The target was the retrovirus-related Pol polyprotein from transposon TNT 1-94 of Mesangiospermae, possibly a single domain of it.

Target sequence: MTTKFEIQKFDRTNSFTLWQVKMRAVLTQQGLQKALLGKEKMPDSLTAEQKEEIDDKALTAIQLCLSDEVLREVLDEKTAAGLWLKLESLYMTKSLTNKLYLKQGLFILRMAEGTSM

Starting antibody Fv, numbered sequentially along each chain: VH: EVQLQESGPSLVKPSQTLSLTCSVTGDLVSSNSWSWIRKFPGNKLEYMGYIPLSGRAYYHPSLKSRISITRDTSKNQYYLQLNSVTTEDTATYYCASGSYSVWGAGTTVTVSS VL: DIVLTQSPATLSVTPGDSVSLSCRASQSVKKLLHWYQQKSHESPRLLIKYATERMSGIPSRFSGSGSGTDFTLSINSVETEDFGMYFCQQLDTLPTTFGGGTKLEIK

Structure prediction before any mutation:
């Protein structure tokens, strides 16, 4: 009997960082987590074809956990590691950057309106 | 017991498309990866490519522009298509399991006018 | 592509002799190397996988050794059914590649 874990798709309305944690857990339960680090980081005992299979399984598992809109933005990624990094570039860094810009924007707006801090 | 058997034409004219079938028994074609290898006159073996469980085939770079490897899970078969053949494509063609532990008997294809 | 150079190209021996066949890779393939026997009009037969692991049903007189770039197939006390072609294959890097072969023939 094979236990299958399902998670909510990432659709920009849910937390990307929490989705990442759950997605990594699913991959780990399937023995696919090394694909996130790239084929170069997989064990030396694996053939090139075996590494490709692990990567393909990880890539498709991640894709199935994305909404159609998110998937369209990253559809051209051909490796699990590439897809993972692209998602981080679009949704993790942007979220942190948006938080920083919002703090800067509020500060700048307060300075422009004569608000004293 | 897993068994593989190649089938297709033994003679193909230059510029035509070579189409070969590998029939799989004792395993599901969807449950493994499967390769095509050919042996030229003079005993040189060349890996042509494979179709993994995902179905997204890998092709030898020298053949990429003219090769296709596909499968049909309902017939339990996988296929080789090689376009625009020349006499240099004359070889014995083998299908093989992903572990390379099981090979077909091979089929000799001659490309000649 | 990784080039596998097999030597010698031809090895002529008398049954009962012990022989070693060499396969050298142009770069490290770790232990991801297979050995095959191919007799006339037959498909290749996998003898040794992963440099050293003898396949089920292969006589114990066959053994493999090596890692990295230098690999050896040894046949201890060659028997008449052992004559034929021997190939190595690397599985570390796509495309997987084969050596040019060693012909083992009766002296």
């Amino acid at each position: 009997m094979t236990t299958k874990f399902e998670i909510q798709k990432f659709d920009r309305t849910n937390s990307f960082t929490l989705w990442q944690v759950k997605m990594r857990a699913v991959l780990t339960q399937q023995g696919l987590q090394k694909a996130l680090l790239g084929k170069e980081k997989m064990p030396d005992s694996l053939t090139a074809e075996q590494k490709e299979e692990i990567d393909d399984k990880a890539l498709t598992a991640i894709q199935l956990c994305l909404s159609d809109e998110v998937l369209r933005e990253v559809l051209d990624e051909k490796t699990a590691a590439g897809l993972w990094l692209k998602l981080e570039s679009l949704y993790m860094t942007k979220s942190l950057t948006n938080k920083l810009y919002l703090k800067q924007g509020l500060f700048i707006l307060r300075m422009a309106e004569g608000t004293s801090m | 017991e897993v068994q593989l058997q190649e089938s297709g034409p033994s003679l193909v004219k230059p510029s035509q498309t070579l189409s070969l079938t590998c029939s799989v028994t004792g395993d599901l074609v969807s449950s493994n990866s499967w390769s095509w290898i050919r042996k030229f006159p003079g005993n040189k073996l060349e890996y042509m490519g494979y179709i993994p469980l995902s179905g997204r085939a890998y092709y030898h770079p020298s053949l990429k522009s003219r090769i296709s490897i596909t499968r049909d899970t309902s017939k339990n078969q996988y296929y080789l298509q090689l376009n625009s053949v020349t006499t240099e494509d004359t070889a014995t063609y083998y299908c093989a399991s992903g572990s390379y532990s099981v090979w077909g008997a091979g089929t000799t294809v001659t490309v000649s006018s | 592509d990784i080039v596998l150079t097999q030597s010698p190209a031809t090895l002529s021996v008398t049954p009962g002799d012990s022989v070693s066949l060499s396969c050298r890779a142009s770069q490290s393939v770790k232990k991801l190397l297979h050995w095959y026997q191919q007799k006339s009009h037959e498909s290749p037969r996998l003898l040794i996988k992963y440099a050293t692991e003898r396949m089920s049903g292969i006589p114990s007189r066959f053994s493999g050794s090596g890692s990295g770039t230098d690999f050896t197939l040894s046949i201890n006390s060659v028997e008449t059914e052992d004559f034929g072609m021997y190939f190595c294959q690397q599985l570390d890097t796509l495309p997987t590649t084969f050596g040019g072969g060693t012909k083992l023939e009766i002296k």

All structures and effects described here came from computational prediction, and none was measured.

## Trial 1: heavy Y100

With heavy Y100->K, the Fv was expected to bind about as well as the starting design, which remained the template. In CDR-H3, the tyrosine had rested against target E49 and hydrogen-bonded to it. Lysine formed a salt bridge with the same glutamate, so the charge pair probably made up for the lost ring and hydroxyl.

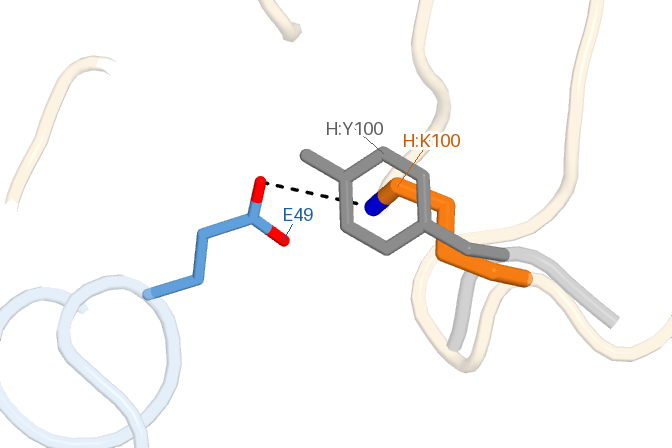
Heavy Y100->K is shown with the old side chain in gray, the new one in orange and target E49 in blue. Here and below, any dashes link polar atoms that lie close in one sampled model; the discussion ignores those that don't recur across predictions.

## Trial 2: heavy Y100

Heavy Y100->F was expected to give a weaker binder. The ring still lay against target E49, but the hydrogen bond was gone, and a new contact between heavy L53 and target E53 did not compensate. Together with the lysine result, this suggested that E49 needed a polar partner here, whether neutral or charged.

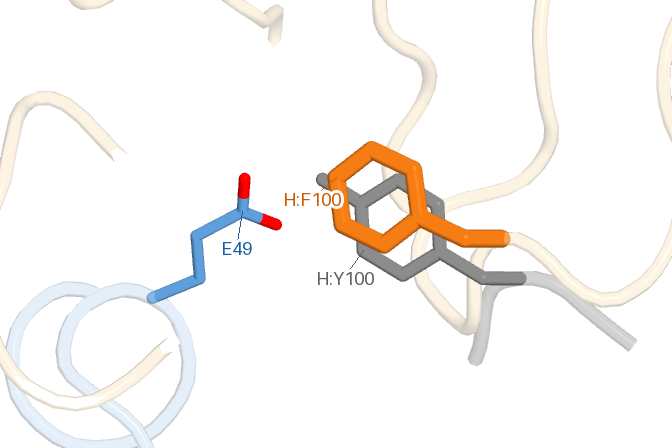
Heavy Y100->F is shown beside target E49.

## Trial 3: light K31

Light K31->R left predicted binding essentially unchanged and was not kept. Neither side chain made a lasting contact with the target from this CDR-L1 position, and the exchange preserved the positive charge.

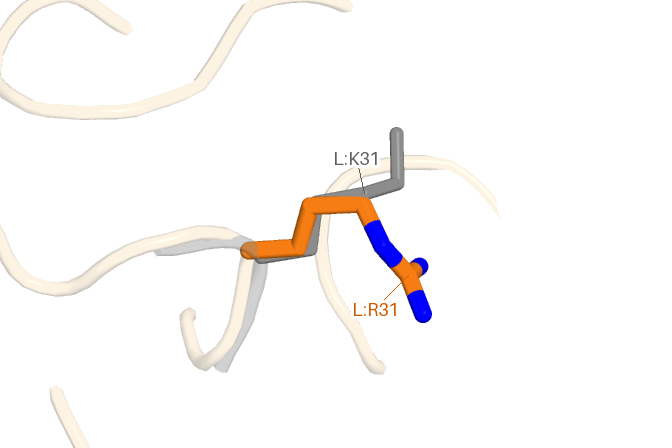
Light K31->R is shown with no target residue near enough to draw.

## Trial 4: heavy L53 and light L32

The variant carrying heavy L53->V and light L32->H was expected to be a far weaker binder. Heavy L53, in CDR-H2, had only grazed target E53, whereas light L32, in CDR-L1, had lain along target loop residues S45, L46 and T47. The variant could not be placed reliably on the target. A polar ring may have fitted that loop less well than leucine, but the effects of the two mutations could not be separated.

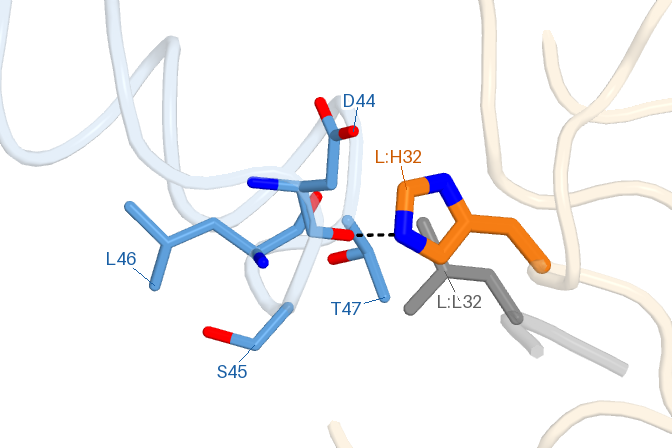
Light L32->H is shown with target D44, S45, L46 and T47.

## Trial 5: heavy S54 and light Y50

Pairing heavy S54->D with light Y50->G made for a much weaker predicted binder, with no dependable binding geometry. Heavy S54 had hydrogen-bonded to target D56, so an aspartate there would probably have set two negative charges side by side. In CDR-L2, glycine removed the side chain that had covered target T47 and hydrogen-bonded to target Q50. Either change could have been responsible.

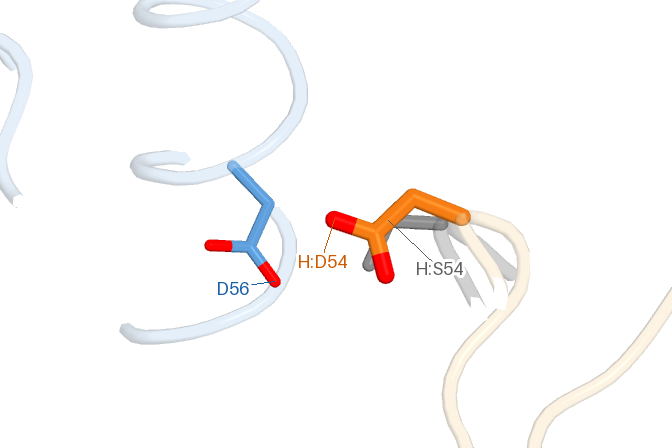
Heavy S54->D is shown near target D56, with the variant superimposed on the template's pose.

## Trial 6: heavy P52 and S54

With heavy P52->G and S54->R, the Fv was expected to be a stronger binder, and it became the template. The arginine gave up the serine's hydrogen bond to target D56 and reached along the helix to lie against target T60 and hydrogen-bond to it. At heavy position 52, a glancing contact with target D56 gave way to one with E53.

Nearby, heavy Y50 and the backbone of heavy L53 both gained hydrogen bonds to target E53. Glycine may have let CDR-H2 settle against the helix, while arginine plausibly suited its acidic surface, though neither mutation was tested alone.

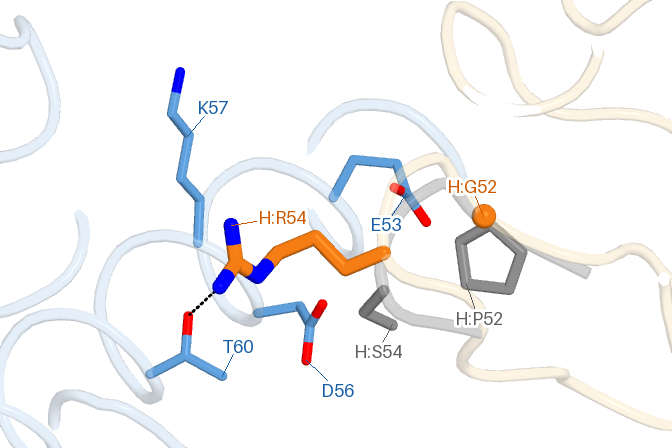
Heavy P52->G and S54->R are shown with target E53, D56, K57 and T60.

## Trial 7: heavy Y100 and light L32

A far weaker binder was predicted when heavy Y100->R and light L32->F were made on the new template. The tyrosine had engaged target E49 and the leucine target S45 through T47, but the variant's placement was too uncertain to show what replaced those contacts. Since lysine had been tolerated at heavy position 100, positive charge alone seemed an unlikely cause. The shape of either new side chain might have been the difficulty.

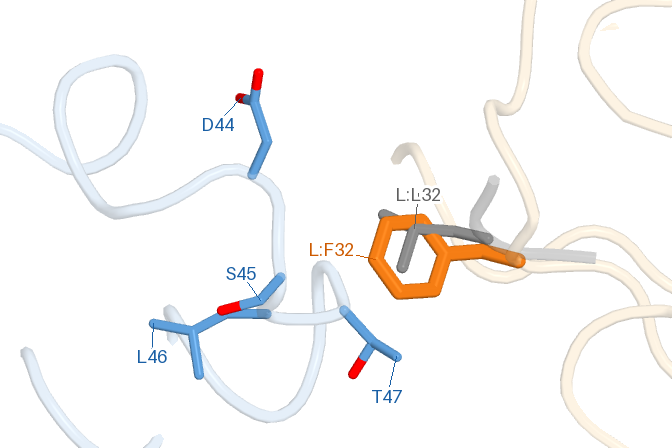
Light L32->F is shown beside target D44 through T47.

## Trial 8: heavy L53 and S99

Heavy L53->V together with heavy S99->D was expected to yield a stronger binder, and both were carried forward. Valine kept the backbone hydrogen bond to target E53 but lost the leucine's packing against it, and heavy R54 lost its hydrogen bond to target T60. Heavy position 99, in CDR-H3, had no consistent target contact before or after. The contacts therefore did not explain the gain.

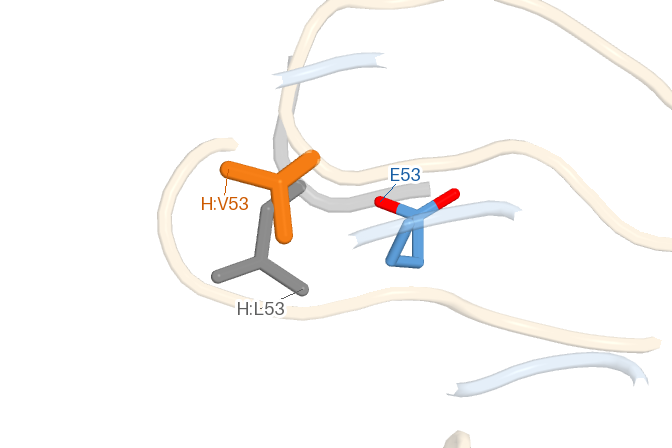
Heavy L53->V is shown next to target E53.

## Trial 9: heavy R54 and light L32

The combination of heavy R54->S and light L32->H was expected to be a much weaker binder. Arginine had stretched across target D56, K57 and T60, whereas serine offered only a hydrogen bond to D56. Heavy R56 also stopped resting against that aspartate.

The histidine hydrogen-bonded to the backbone of target D44, S45 and L46, but retained the leucine's close packing only at T47. The new hydrogen bonds apparently did not repay the lost surface contact, although each mutation's share remained unknown.

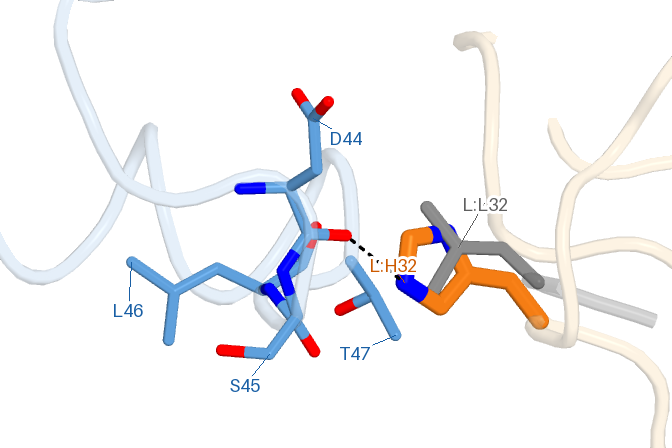
Light L32->H is shown against the target loop from D44 to T47.

## Trial 10: light T96

Light T96->H weakened predicted binding. The threonine, in CDR-L3, had scarcely reached target E49. Histidine pressed against both target A48 and E49, and heavy Y47 also came into closer contact with E49. The added contacts did not account for the decline, though crowding the glutamate or shielding it from water may have carried a cost.

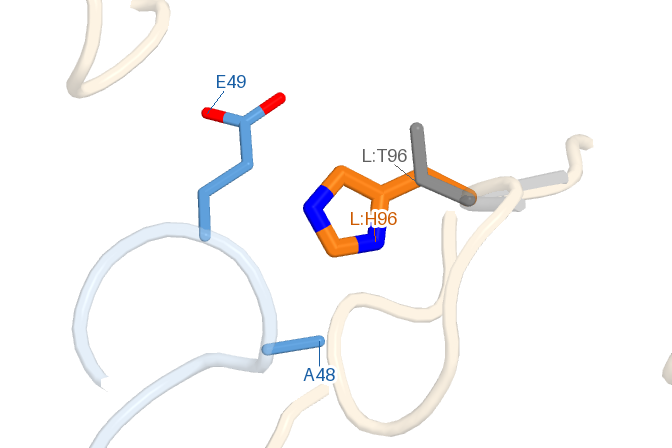
Light T96->H is shown with target A48 and E49.

## Trial 11: heavy G98 and light L32

After heavy G98->Y and light L32->F, the Fv was expected to be a far weaker binder. No trustworthy arrangement of the complex emerged. The glycine, in CDR-H3, had just brushed target E49, and there may have been little room for a tyrosine. Phenylalanine could equally have spoiled the leucine's fit against target S45 through T47.

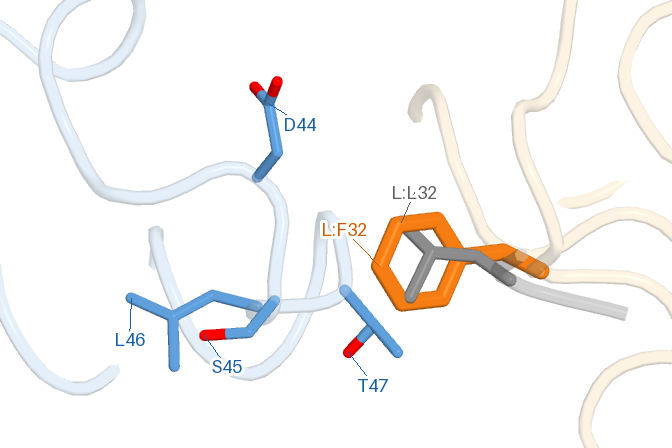
Light L32->F is shown with target D44, S45, L46 and T47.

## Trial 12: heavy G52

The single mutation heavy G52->T produced a much weaker predicted binder. Threonine, like glycine, made only marginal contact with target E53, and the losses appeared among its neighbours. Heavy Y50 lost both its hydrogen bond and its packing with target E53, and heavy R56 no longer lay against target D56. This suggested that glycine allowed a CDR-H2 conformation that a branched threonine, and perhaps the original proline, disfavored.

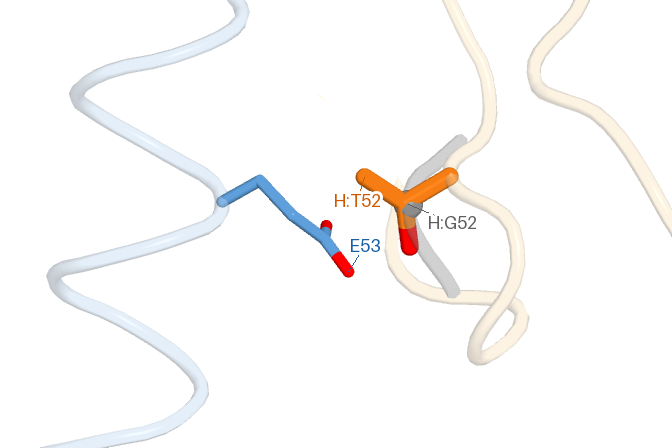
Heavy G52->T is shown beside target E53.

## Trial 13: light L94

With light L94->N, the design was expected to be a far weaker binder. This CDR-L3 leucine had spanned target A48 and E52, but asparagine reached only A48. Although heavy Y58 picked up contact with target E52, heavy R56 lost its salt bridge to that residue and its packing against target D56. Heavy Y47 also lost its hydrogen bond to target E49. The nonpolar leucine probably helped seat the helix for these heavy-chain interactions.

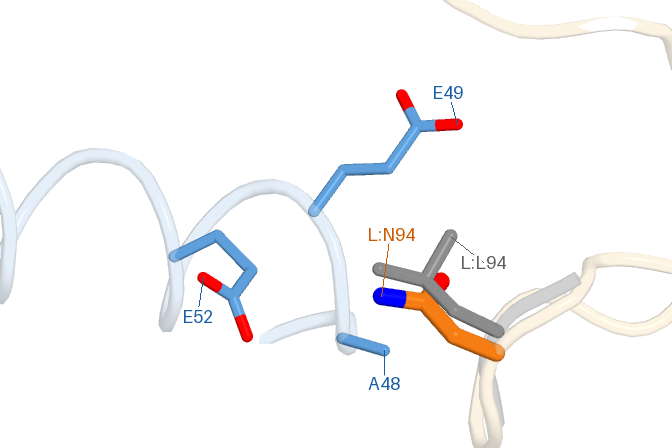
Light L94->N is shown with target A48, E49 and E52.

## Trial 14: heavy R56 and light L32

Predicted binding fell sharply with heavy R56->P and light L32->F, and the Fv's position on the target became uncertain. The arginine had formed salt bridges with target E52 and D56 and a hydrogen bond to the backbone of target K78, none of which proline could supply. Light L32 had again been lining target S45 through T47. Every variant that replaced this leucine fared far worse, but each also carried a second mutation, so its importance remained an inference.

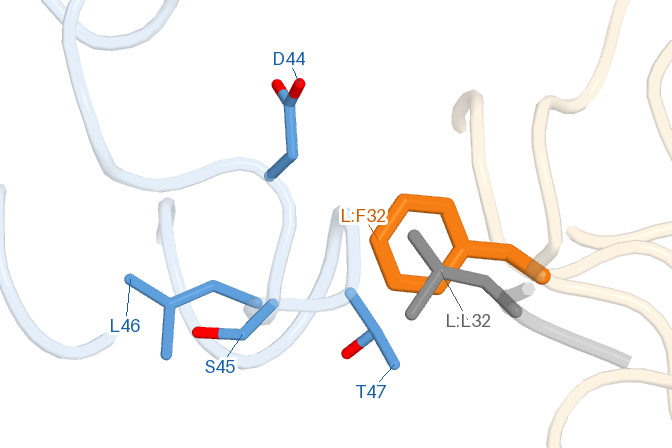
Light L32->F is shown near target residues D44 to T47.

## Trial 15: heavy Y50

Heavy Y50->F was expected to make neither a stronger nor a weaker binder, and the template kept its tyrosine. Phenylalanine preserved the ring contacts with target E49 and E53 while dropping the hydrogen bond to E53, and heavy Y47 gained packing against E49. At this CDR-H2 position the ring seemed to matter more than the hydroxyl, in contrast to heavy Y100.

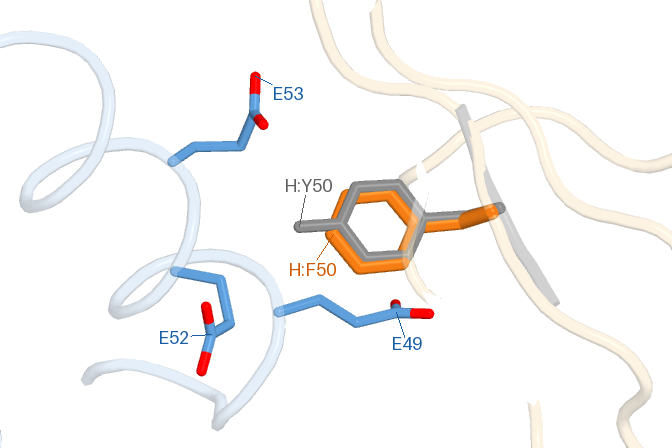
Heavy Y50->F is shown with target E49, E52 and E53.

## Trial 16: light Y50

The light Y50->W variant was expected to be a weaker binder. Tryptophan still covered target T47 but did not reproduce the hydrogen bond to target Q50, and light L32 lost contact with target L46. The larger ring probably cost a useful polar interaction while also disturbing its neighbour.

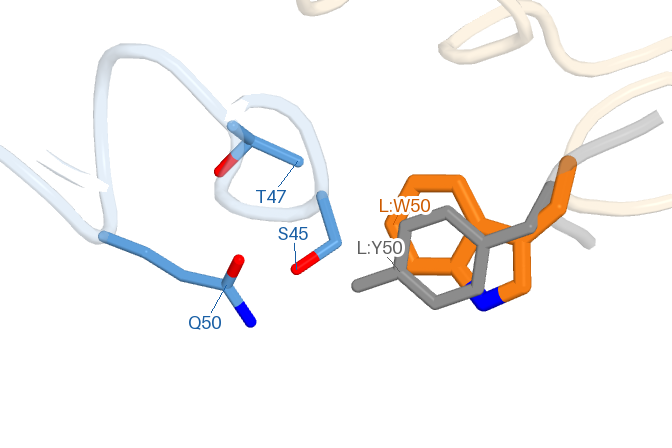
Light Y50->W is shown with target S45, T47 and Q50.

## Trial 17: heavy A57

Heavy A57->T gave a stronger predicted binder, which became the template. Neither alanine nor threonine held a contact with the target from this CDR-H2 position. However, the adjacent heavy R56 now lay against target D55, and heavy Y47 against target E49. The benefit was probably indirect, through the positioning of the loop, and it came despite heavy R56 approaching the like-charged target K39.

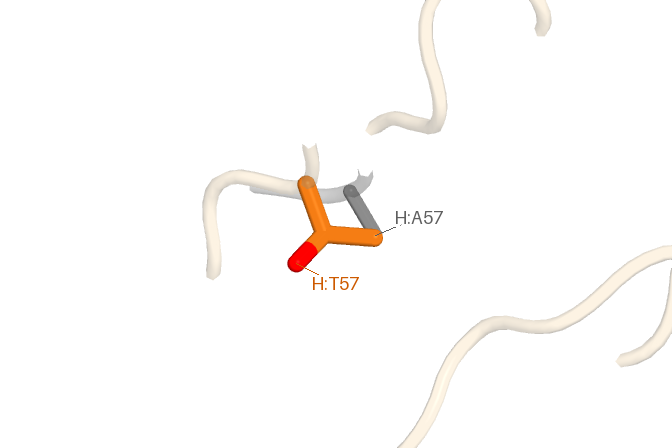
Heavy A57->T is shown with no target residue close enough to include.

## Trial 18: heavy S35 and G52

With heavy S35->R and G52->R, the Fv was expected to be a much weaker binder. Heavy S35, in CDR-H1, had only skimmed target E49, as heavy G52 had target E53. The arginines formed salt bridges to target E49 and E52, respectively, and heavy V53 gained packing against target E53. Yet heavy Y50 lost its hold on E53, and heavy Y47 its packing against E49. The change at heavy Y50 echoed trial 12, suggesting that loop fit outweighed added charge pairs, although either arginine could have contributed.

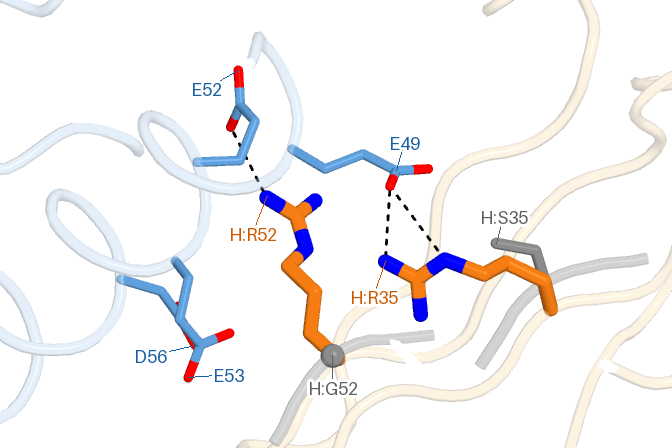
Heavy S35->R and G52->R are shown with target E49, E52, E53 and D56.

## The final design and what the predictions favored

The best design was the template from trial 17, which was expected to be a far stronger binder than the starting Fv. It carried heavy P52->G, L53->V, S54->R, A57->T and S99->D, with the light chain unchanged.

Final sequence: VH: EVQLQESGPSLVKPSQTLSLTCSVTGDLVSSNSWSWIRKFPGNKLEYMGYIGVRGRTYYHPSLKSRISITRDTSKNQYYLQLNSVTTEDTATYYCASGDYSVWGAGTTVTVSS VL: DIVLTQSPATLSVTPGDSVSLSCRASQSVKKLLHWYQQKSHESPRLLIKYATERMSGIPSRFSGSGSGTDFTLSINSVETEDFGMYFCQQLDTLPTTFGGGTKLEIK

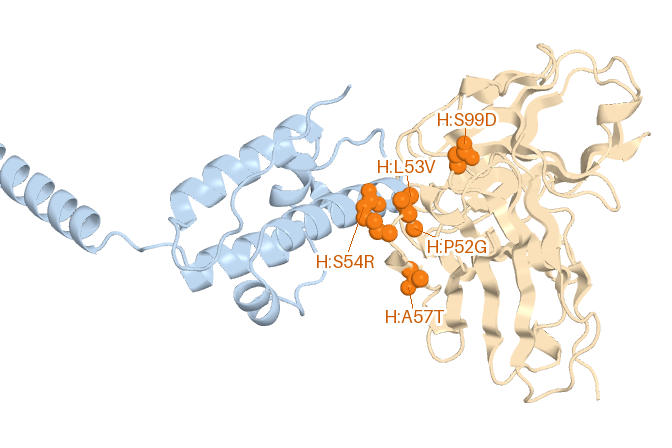
The final complex is shown with the target in pale blue, the binder in pale orange and the side chains that differ from the start as orange spheres.

Against the target's acidic helix, the predictions favored well-placed hydrogen-bond donors and arginines. Target E49 was held by heavy Y47, from the framework, and heavy Y100, where lysine served about equally well. Target E53 met the backbone of heavy V53 and an aromatic ring at heavy position 50, whose hydroxyl was dispensable. In the final complex, heavy R54 formed a salt bridge with target E53 and lay across D56, K57 and T60, while heavy R56 paired with target E52, D55 and D56. Glycine at heavy position 52 and threonine at 57 appeared to support this arrangement indirectly.

On the light chain, the predictions favored the original residues: leucine at 32 against target S45 through T47, leucine at 94 against target A48 and E52, and tyrosine at 50 reaching target Q50. Light L91, with its backbone hydrogen bond to target A48, and light K30, beside target D44, also lined the interface but were never varied.

The predictions disfavored losing the polar group at heavy 100, replacing the glycine at heavy 52, putting asparagine at light 94, and adding bulk at light 50 or 96. Less directly, the paired mutations argued against an acid at heavy 54, proline at heavy 56 and a ring at light 32. New salt bridges or hydrogen bonds did not ensure stronger predicted binding when existing packing was lost along the way.